A tryptophan on one of its strands is the landmark of this site on a DUF2188 domain-containing protein from Actinomadura. The binder is an antibody Fv. All structures and binding effects here are computed rather than measured, and they may be mistaken.

Target sequence: MTSTPTSAADAQARLKAEFPGWSIIHSDRGRWWATRGPLLREDLNREASVDADTPEQLAEQIRAVTR

Starting design: VH: QVQLVQSGAEVKKPGSSVKVSCKASGGSLYNLRIGWVRQAPGQGLEWVGSVYALLGKTNYARKFQGRVTITADKSSNIAYMELTSLRFEDTAVYYCAREVFPLEPSSSGNLVAYMDVWGQGTTVTVSS VL: QSALTQPPSASGSPGQSVTISCTGTYNDVGSFPFVSWYQQHAGKVPKLMIFEDSKRPSGVPDRFSGSKSGNTASLTVSGLQAEDEADYYCSSLDLDYAEWVFGGGTKLTVL

The predicted pose of the binder on its target:
Amino acid sequence: MTSTPTSAADAQARLKAEFPGWSIIHSDRGRWWATRGPLLREDLNREASVDADTPEQLAEQIRAVTR
Amino acid sequence: QVQLVQSGAEVKKPGSSVKVSCKASGGSLYNLRIGWVRQAPGQGLEWVGSVYALLGKTNYARKFQGRVTITADKSSNIAYMELTSLRFEDTAVYYCAREVFPLEPSSSGNLVAYMDVWGQGTTVTVSS
Amino acid sequence: QSALTQPPSASGSPGQSVTISCTGTYNDVGSFPFVSWYQQHAGKVPKLMIFEDSKRPSGVPDRFSGSKSGNTASLTVSGLQAEDEADYYCSSLDLDYAEWVFGGGTKLTVL
């Protein structure tokens, strides 16, 4: 698979900037993960965590969780 | 306090399918990630897959890819695991469990994840 | 990748301490994912004992402790009691394949 001209480090930095309340993790073999910290009420939500093959797919999932 | 209550035991023939249910009570399935873990007689725990109910997003263990379908019905508050093309080796107790991902961001490049609430288990026996 | 190796058995006498190891494989030093530990009595459902390598859920006695160094996580049961006789499993999330991995389990016998 051909990579984009953007490095993984650049993609991670852009994701962190777009989603500042989220931790962005890029695994050793290239899977993208995002998680965020405590929500407004502890008993409503445990957390949100999503994973994807690409940073674009990850961003779409983050937006879907956060609306 | 969320509780997970599973459907009853099943006896199936090789080549058939089984669908196990996992109902959440005392809380909503809406934001939960429900995982499925099985245990063959005298053996260890083996993760099968999961569904994040809010998104309908699934992850399946590679071993089961193509034979398993995991779903969540938010309106009934029930998650399901369906396993097809059953073999004798699929005889096991199948547990559902709530998968918890961290309340805090990881700073080490790792995710905090664990399974804190378990269903009572559903025994599936595959025999001729 | 991401196999978790546990000894098949461990034993101790009442009042002693027993440590169960869980060894993983990883590419970089310090990248071993957070480990959780589960206790399972014969015929019962698994119970979470330790998460995030060393944290205990409410209701788990403080004689259960967890640690991790390098690619080995450890569960230590101090002040061993008869009811501690059970199978113990470590587990972690493989971030590359988005799969949970369990160790093979350790049968703890109280002598």
């Amino acid at each position: 698979m051909t990579s984009t001209p953007t490095s993984a480090a650049d993609a991670q930095a852009r994701l962190k900037a777009e989603f500042p309340g989220w931790s962005i993790i890029h695994s050793d073999r290239g899977r993208w993960w995002a998680t965020r910290g405590p929500l407004l009420r502890e008993d409503l939500n445990r957390e949100a965590s999503v994973d994807a093959d690409t940073p674009e797919q990850l961003a779409e999932q983050i937006r879907a969780v956060t609306r | 306090q969320v509780q997970l209550v599973q459907s009853g035991a099943e006896v199936k023939k090789p080549g058939s399918s089984v669908k196990v249910s996992c109902k959440a009570s005392g809380g909503s399935l809406y934001n939960l990630r429900i995982g499925w873990v099985r245990q063959a007689p005298g053996q260890g725990l083996e993760w099968v897959g999961s569904v994040y109910a809010l998104l309908g997003k699934t992850n399946y263990a590679r071993k089961f890819q193509g034979r398993v379908t995991i779903t969540a019905d938010k309106s009934s508050n029930i998650a399901y695991m369906e396993l097809t093309s059953l073999r004798f080796e699929d005889t096991a107790v199948y547990y559902c469990a709530r998968e918890v991902f961290p309340l805090e961001p990881s700073s080490s490049g790792n995710l905090v994840a664990y399974m804190d609430v378990w269903g009572q288990g559903t025994t599936v026996t595959v025999s001729s | 990748q991401s196999a978790l190796t546990q000894p098949p058995s461990a034993s101790g006498s009442p009042g002693q301490s027993v440590t169960i190891s869980c060894t993983g494989t990883y590419n970089d030093v310090g990248s071993f994912p957070f480990v959780s530990w589960y206790q399972q009595h014969a015929g019962k459902v698994p119970k979470l004992m330790i998460f995030e390598d060393s944290k205990r859920p409410s209701g788990v006695p403080d004689r259960f402790s967890g640690s991790k160094s390098g690619n080995t996580a450890s569960l230590t049961v101090s002040g061993l009691q008869a009811e501690d006789e059970a199978d113990y499993y470590c587990s972690s999330l493989d971030l590359d394949y988005a799969e949970w991995v369990f160790g093979g389990g350790t049968k703890l016998t109280v002598l």

The prefixes H: and L: mark the binder's heavy and light chains, each numbered sequentially, and target residues carry no prefix. At the start, CDR-H3 and CDR-L3 meet around that tryptophan, Trp33, while CDR-H2 reaches Asp51 and the helix bearing Val65.

Following H: serine 106 to histidine and H: glycine 109 to tryptophan, both in CDR-H3, the target is predicted to be bound less well than by the starting design. The histidine only grazes Pro38. The tryptophan rests on Ile25, but H:Leu111 loses its hold there, so the added bulk may simply displace an existing contact. New contacts with Glu47 and Ala48 do not compensate.

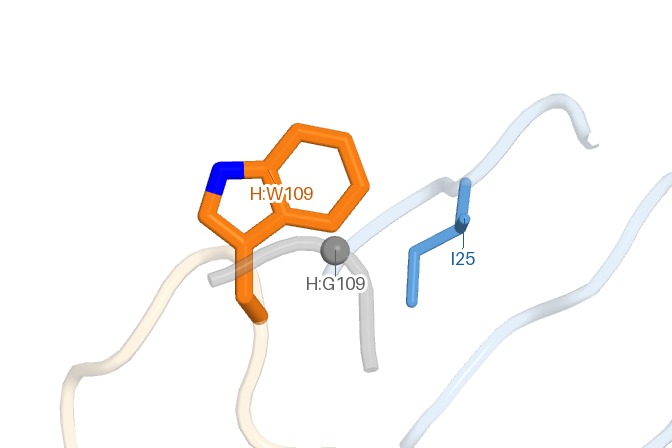
H: glycine 109 to tryptophan beside Ile25, with the old binder laid onto the new pose, the old side chain gray, the new orange and the target's residues blue. In every panel, a dashed line is a polar contact in that particular model; the text counts only contacts that most of the models share.

Consider L: leucine 93 to isoleucine with L: aspartate 96 to lysine, a CDR-L3 pair predicted to worsen binding greatly. No reliable pose emerges. L:Leu93 normally lies against Trp33, and L:Asp96 hydrogen-bonds to Ser27 and the backbone of Asp28 and Arg29. Lysine cannot accept such bonds and brings positive charge toward Arg29, making it the likelier cause.

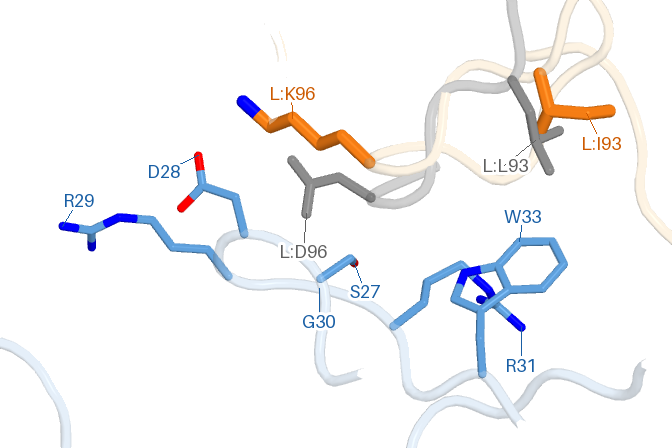
L: aspartate 96 to lysine and L: leucine 93 to isoleucine, with Ser27 through Arg31 and Trp33.

The computed binding call for H: leucine 55 to aspartate in CDR-H2 and L: aspartate 28 to tyrosine in CDR-L1 is a large loss. This candidate cannot be placed with confidence. The tyrosine removes a negative charge near the target's own Asp28, but H:Leu55 covers Gln61, Ala64 and Val65, a largely nonpolar patch that probably suits a carboxylate poorly.

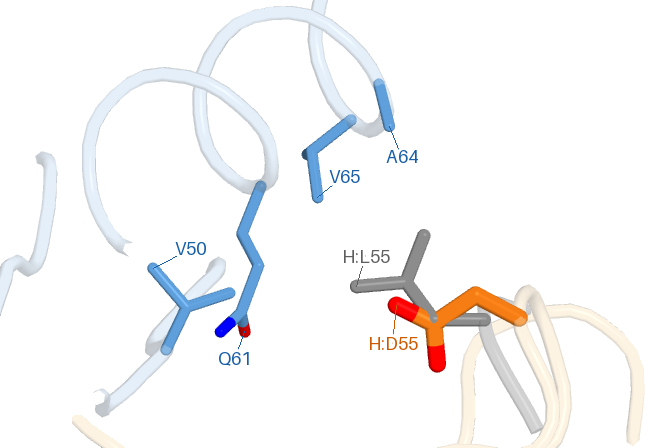
H: leucine 55 to aspartate, laid onto the earlier design's pose near Val50, Gln61, Ala64 and Val65.

With H: tyrosine 114 to aspartate in CDR-H3 and L: leucine 93 to proline, predicted binding is far weaker. The pose is uncertain. H:Tyr114 has no lasting target contact to lose, though it may support its loop. Proline could distort CDR-L3 where the leucine meets Trp33.

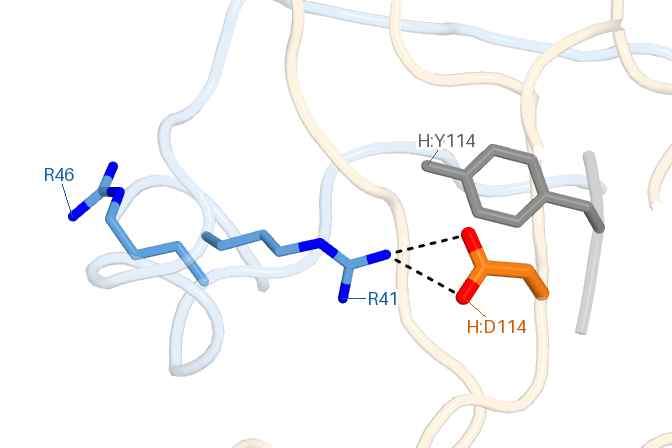
H: tyrosine 114 to aspartate, with Arg41 and Arg46.

Take H: asparagine 59 to arginine in CDR-H2 and H: proline 102 to isoleucine in CDR-H3, which tend to worsen modelled binding. No dependable pose is found. H:Pro102 only brushes Thr35 and Glu47, whereas H:Asn59 hydrogen-bonds to Asp51. Arginine complements that charge but may be too long for the space.

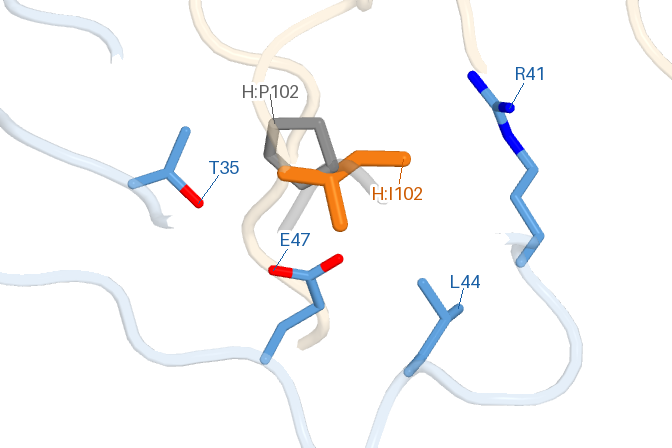
H: proline 102 to isoleucine, with Thr35, Arg41, Leu44 and Glu47.

For H: glycine 109 to serine and L: alanine 98 to arginine, the predicted call is a heavy loss. The placement is too doubtful to read. The glycine only skims Ile25, but L:Ala98 in CDR-L3 sits against Trp33, where a long, charged side chain plausibly finds no room.

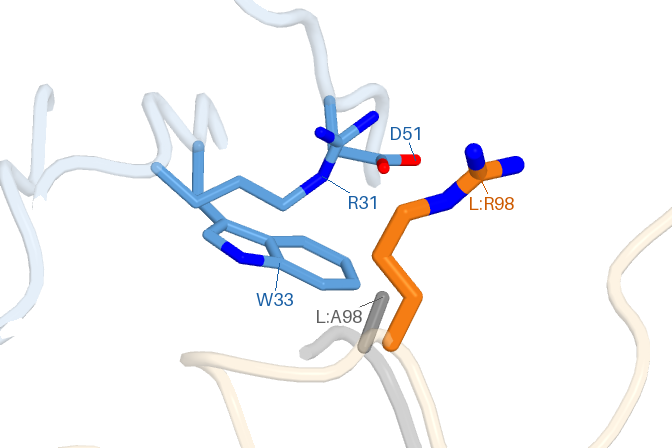
L: alanine 98 to arginine, with Arg31, Trp33 and Asp51.

After H: leucine 103 to proline and H: serine 108 to proline in CDR-H3, the target is expected to be bound better. Position 103 gives up its contact with Pro38 and a backbone hydrogen bond to Glu47, settling instead against Arg36, Gly37 and Glu47. Position 108 stays clear of the target. Prolines restrict the backbone, so either may steady this long loop. Both carry forward into the best design so far.

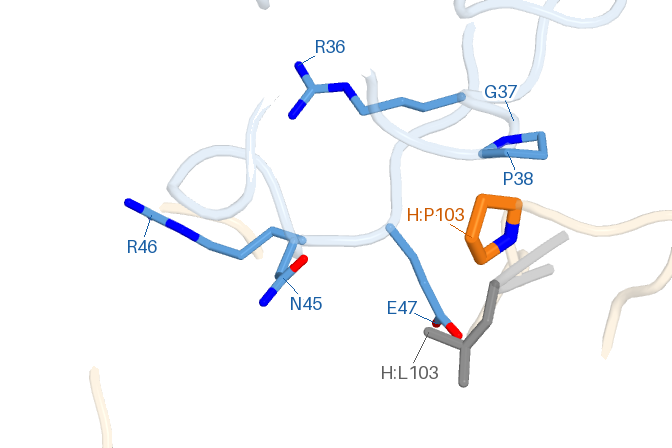
H: leucine 103 to proline, with Arg36 through Pro38 and Asn45 through Glu47.

Now consider H: phenylalanine 101 to leucine and H: proline 103 to threonine in CDR-H3, which lower predicted binding sharply. Leucine keeps the phenylalanine's contacts with Trp33 and Ser49, but threonine only grazes the stretch that proline fits against. Contacts with Ile25, Val50 and Asp51 vanish elsewhere, suggesting that the proline helps seat the wider interface.

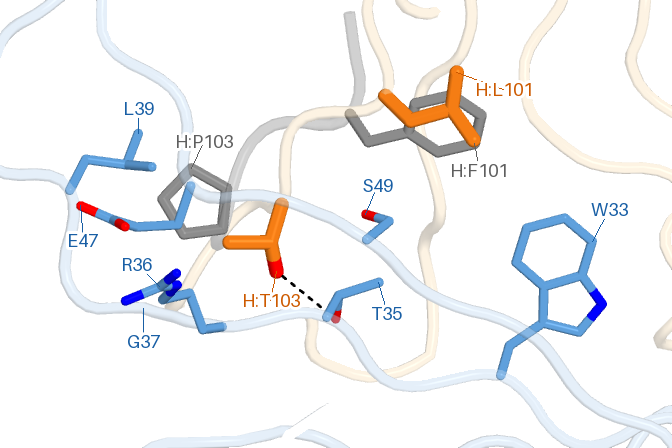
H: proline 103 to threonine and H: phenylalanine 101 to leucine, with Trp33, Thr35 through Gly37, Leu39, Glu47 and Ser49.

The modelled call for H: phenylalanine 101 to lysine and L: aspartate 96 to tyrosine is a large loss. No trustworthy pose results. Lysine would put a charge beside Trp33, and tyrosine is unlikely to reproduce the aspartate's hydrogen bonds from Ser27 to Arg29. Either could be responsible.

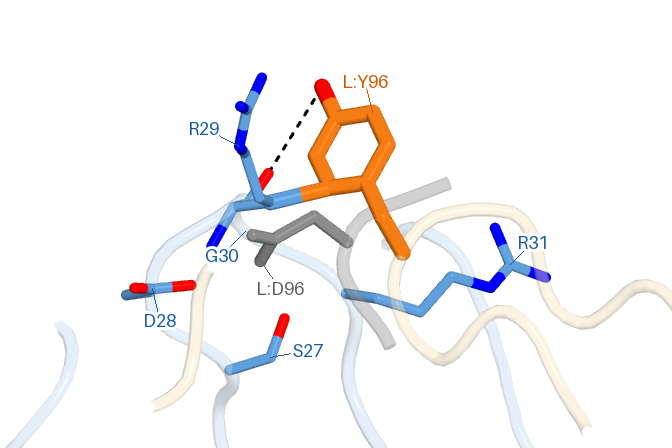
L: aspartate 96 to tyrosine, with Ser27 through Arg31.

Following H: asparagine 110 to leucine in CDR-H3 and L: alanine 98 to tyrosine, predicted binding falls far below that of the best design so far. The pose is unresolved. The asparagine has only a glancing contact with Ile25. Tyrosine, like arginine earlier, is much larger than alanine, which hints at tight space beside Trp33.

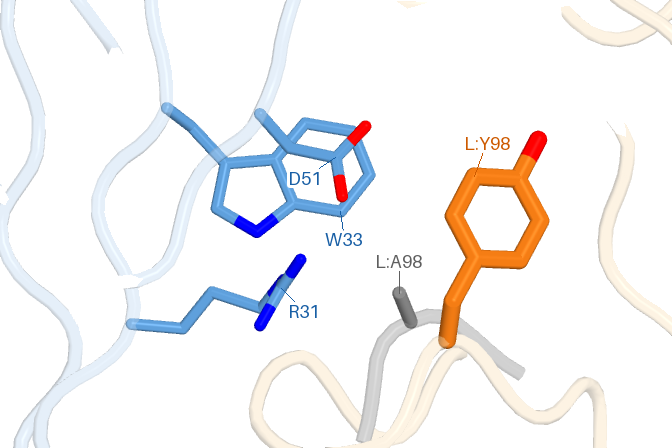
L: alanine 98 to tyrosine, with Arg31, Trp33 and Asp51.

Consider H: proline 102 to leucine and H: glutamate 104 to serine in CDR-H3, which tend to improve computed binding. Leucine lies against Glu47, which proline only brushes, and H:Pro103 gains Thr35. Serine drops the glutamate's faint contact with Pro38. A closer fit and less negative charge near Glu47 could each help. Both replacements are kept.

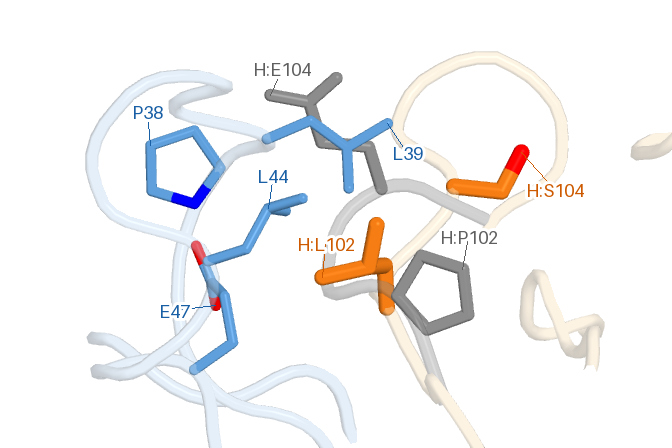
H: proline 102 to leucine and H: glutamate 104 to serine, with Pro38, Leu39, Leu44 and Glu47.

The predicted call for H: leucine 111 to serine in CDR-H3 and L: aspartate 94 to arginine in CDR-L3 is a steep loss. Leucine spans Ile25, Trp33 and Thr35, whereas the small, polar serine leaves Trp33 and hardly reaches the others. Arginine loses the aspartate's faint contact with Trp33. H:Phe101 picks up Thr35 and L:Phe32 picks up Ile25, apparently without making up for the missing nonpolar cover.

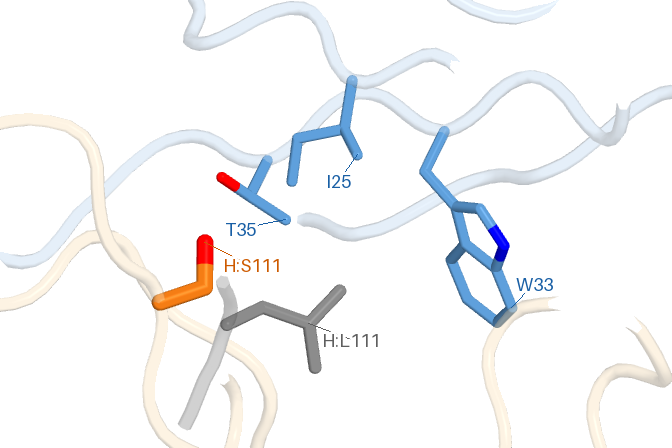
H: leucine 111 to serine, with Ile25, Trp33 and Thr35.

With H: leucine 32 to phenylalanine in CDR-H1 and L: leucine 93 to isoleucine, the target is predicted to be bound less well. Position 32 makes no steady contact either way, and isoleucine still meets Trp33. H:Arg33 gains a salt bridge to Asp51 while H:Leu102 slips off Glu47, changes that do not clearly explain the result.

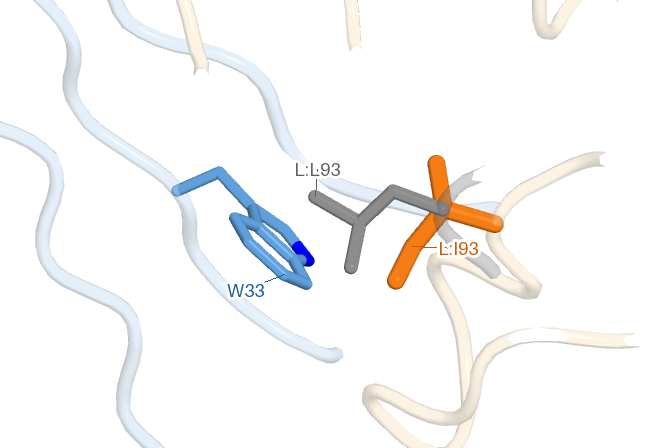
L: leucine 93 to isoleucine beside Trp33.

Take H: asparagine 31 to histidine in CDR-H1 and H: tyrosine 52 to phenylalanine in CDR-H2, which leave predicted binding about the same. Histidine exchanges a hydrogen bond to the backbone of Asn45 for packing against that residue. Phenylalanine keeps Val50 and Val65 and adds Ala48, so the ring seems to matter more than the hydroxyl. Neither replacement is kept.

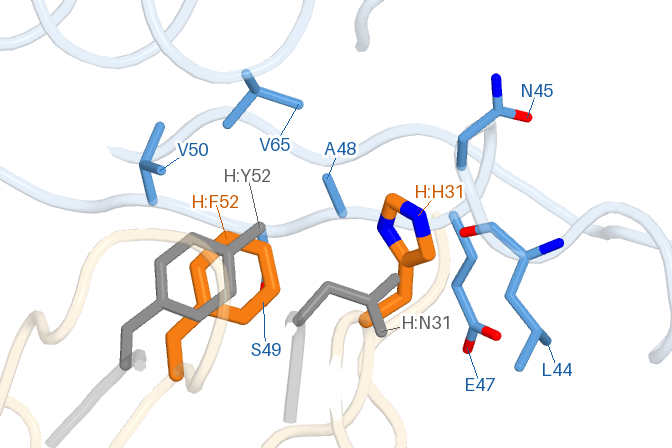
H: tyrosine 52 to phenylalanine and H: asparagine 31 to histidine, with Leu44, Asn45, Glu47 through Val50 and Val65.

For H: tyrosine 52 to serine and H: leucine 102 to methionine, the computed call is a large loss. Serine hydrogen-bonds to Glu47 but abandons Val50 and Val65. Methionine leaves Glu47 and only skims Thr35 and Arg36. Although H:Leu54 gains Glu47, H:Arg33 loses its hydrogen bonds to Ser49. A new polar contact seems a poor trade for the ring.

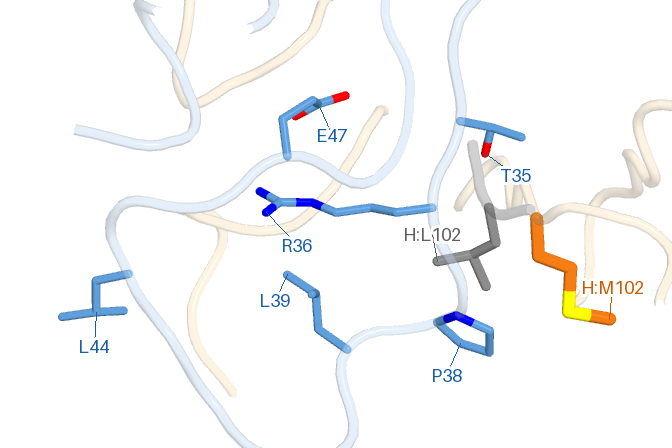
H: leucine 102 to methionine, with Thr35, Arg36, Pro38, Leu39, Leu44 and Glu47.

After H: phenylalanine 101 to isoleucine and H: leucine 111 to isoleucine, the target is expected to be bound better than by the best design so far. Position 101 still meets Trp33 and Ser49, position 111 still spans Ile25, Trp33 and Thr35, and H:Tyr52 gains Ala48. Isoleucine's branching may give a snugger fit, though the contacts reveal little. Both replacements carry forward.

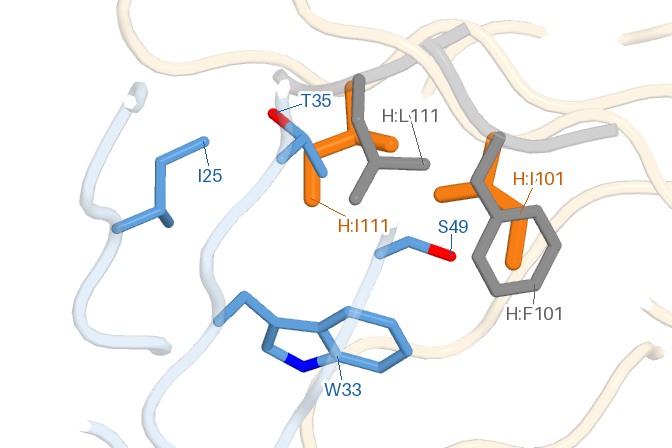
H: phenylalanine 101 to isoleucine and H: leucine 111 to isoleucine, with Ile25, Trp33, Thr35 and Ser49.

Consider H: asparagine 110 to serine and, in CDR-L3, L: leucine 95 to serine, which tend to weaken modelled binding. Position 110 still grazes Ile25, and position 95 keeps both its packing and its backbone hydrogen bond with Trp33. H:Leu55 gains Gln61, but H:Tyr52 loses Ala48 and Val50, and H:Asn59 loses Asp51. The smaller side chain at Trp33 may let the binder shift.

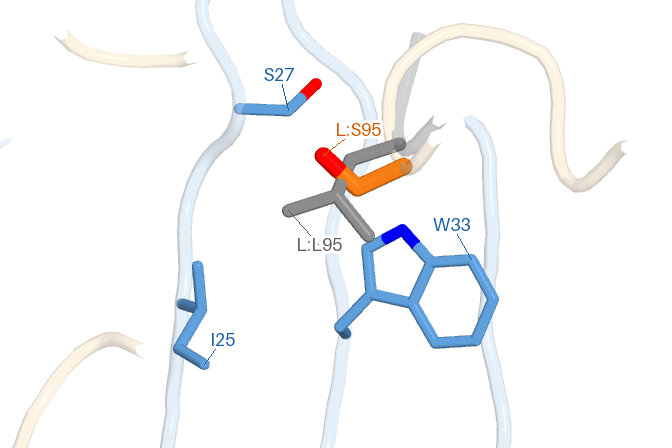
L: leucine 95 to serine, with Ile25, Ser27 and Trp33.

The best design overall carries H:Ile101, H:Leu102, H:Pro103, H:Ser104, H:Pro108 and H:Ile111, all in CDR-H3. It has a confidently modelled interface and is predicted to bind far better than the start.

Final design: VH: QVQLVQSGAEVKKPGSSVKVSCKASGGSLYNLRIGWVRQAPGQGLEWVGSVYALLGKTNYARKFQGRVTITADKSSNIAYMELTSLRFEDTAVYYCAREVILPSPSSPGNIVAYMDVWGQGTTVTVSS VL: QSALTQPPSASGSPGQSVTISCTGTYNDVGSFPFVSWYQQHAGKVPKLMIFEDSKRPSGVPDRFSGSKSGNTASLTVSGLQAEDEADYYCSSLDLDYAEWVFGGGTKLTVL

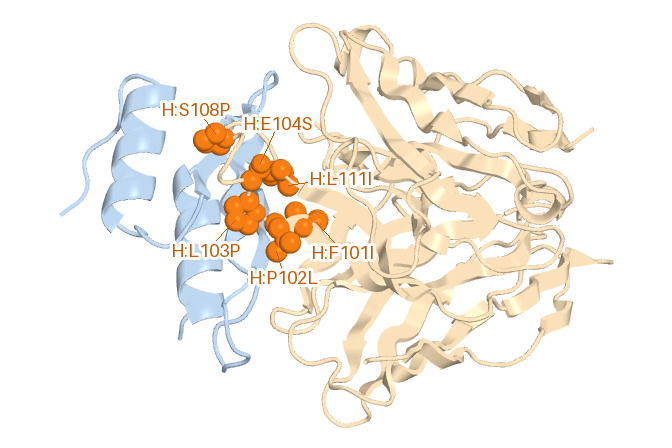
The whole final complex, with the target pale blue, the binder pale orange and the side chains that differ from the start as orange spheres.

Because replacements come in pairs, each position's preference remains an inference. The predictions favor aliphatic side chains around Trp33: isoleucine at H:101 and H:111, leucine at L:93 and L:95, and a small alanine at L:98. They favor H:Leu102 against Pro38 and Glu47, H:Pro103 along Thr35 to Gly37, and an aromatic ring at H:52 with H:Leu54 and H:Leu55 over the patch around Val65. The polar anchors to preserve are H:Arg33 at Ser49, H:Lys57 and H:Asn59 at Asp51, and L:Asp96 from Ser27 to Arg29. The predictions disfavor bulk at L:98, loss of the aspartate at L:96, and small polar or charged side chains where the binder covers the target's nonpolar surface.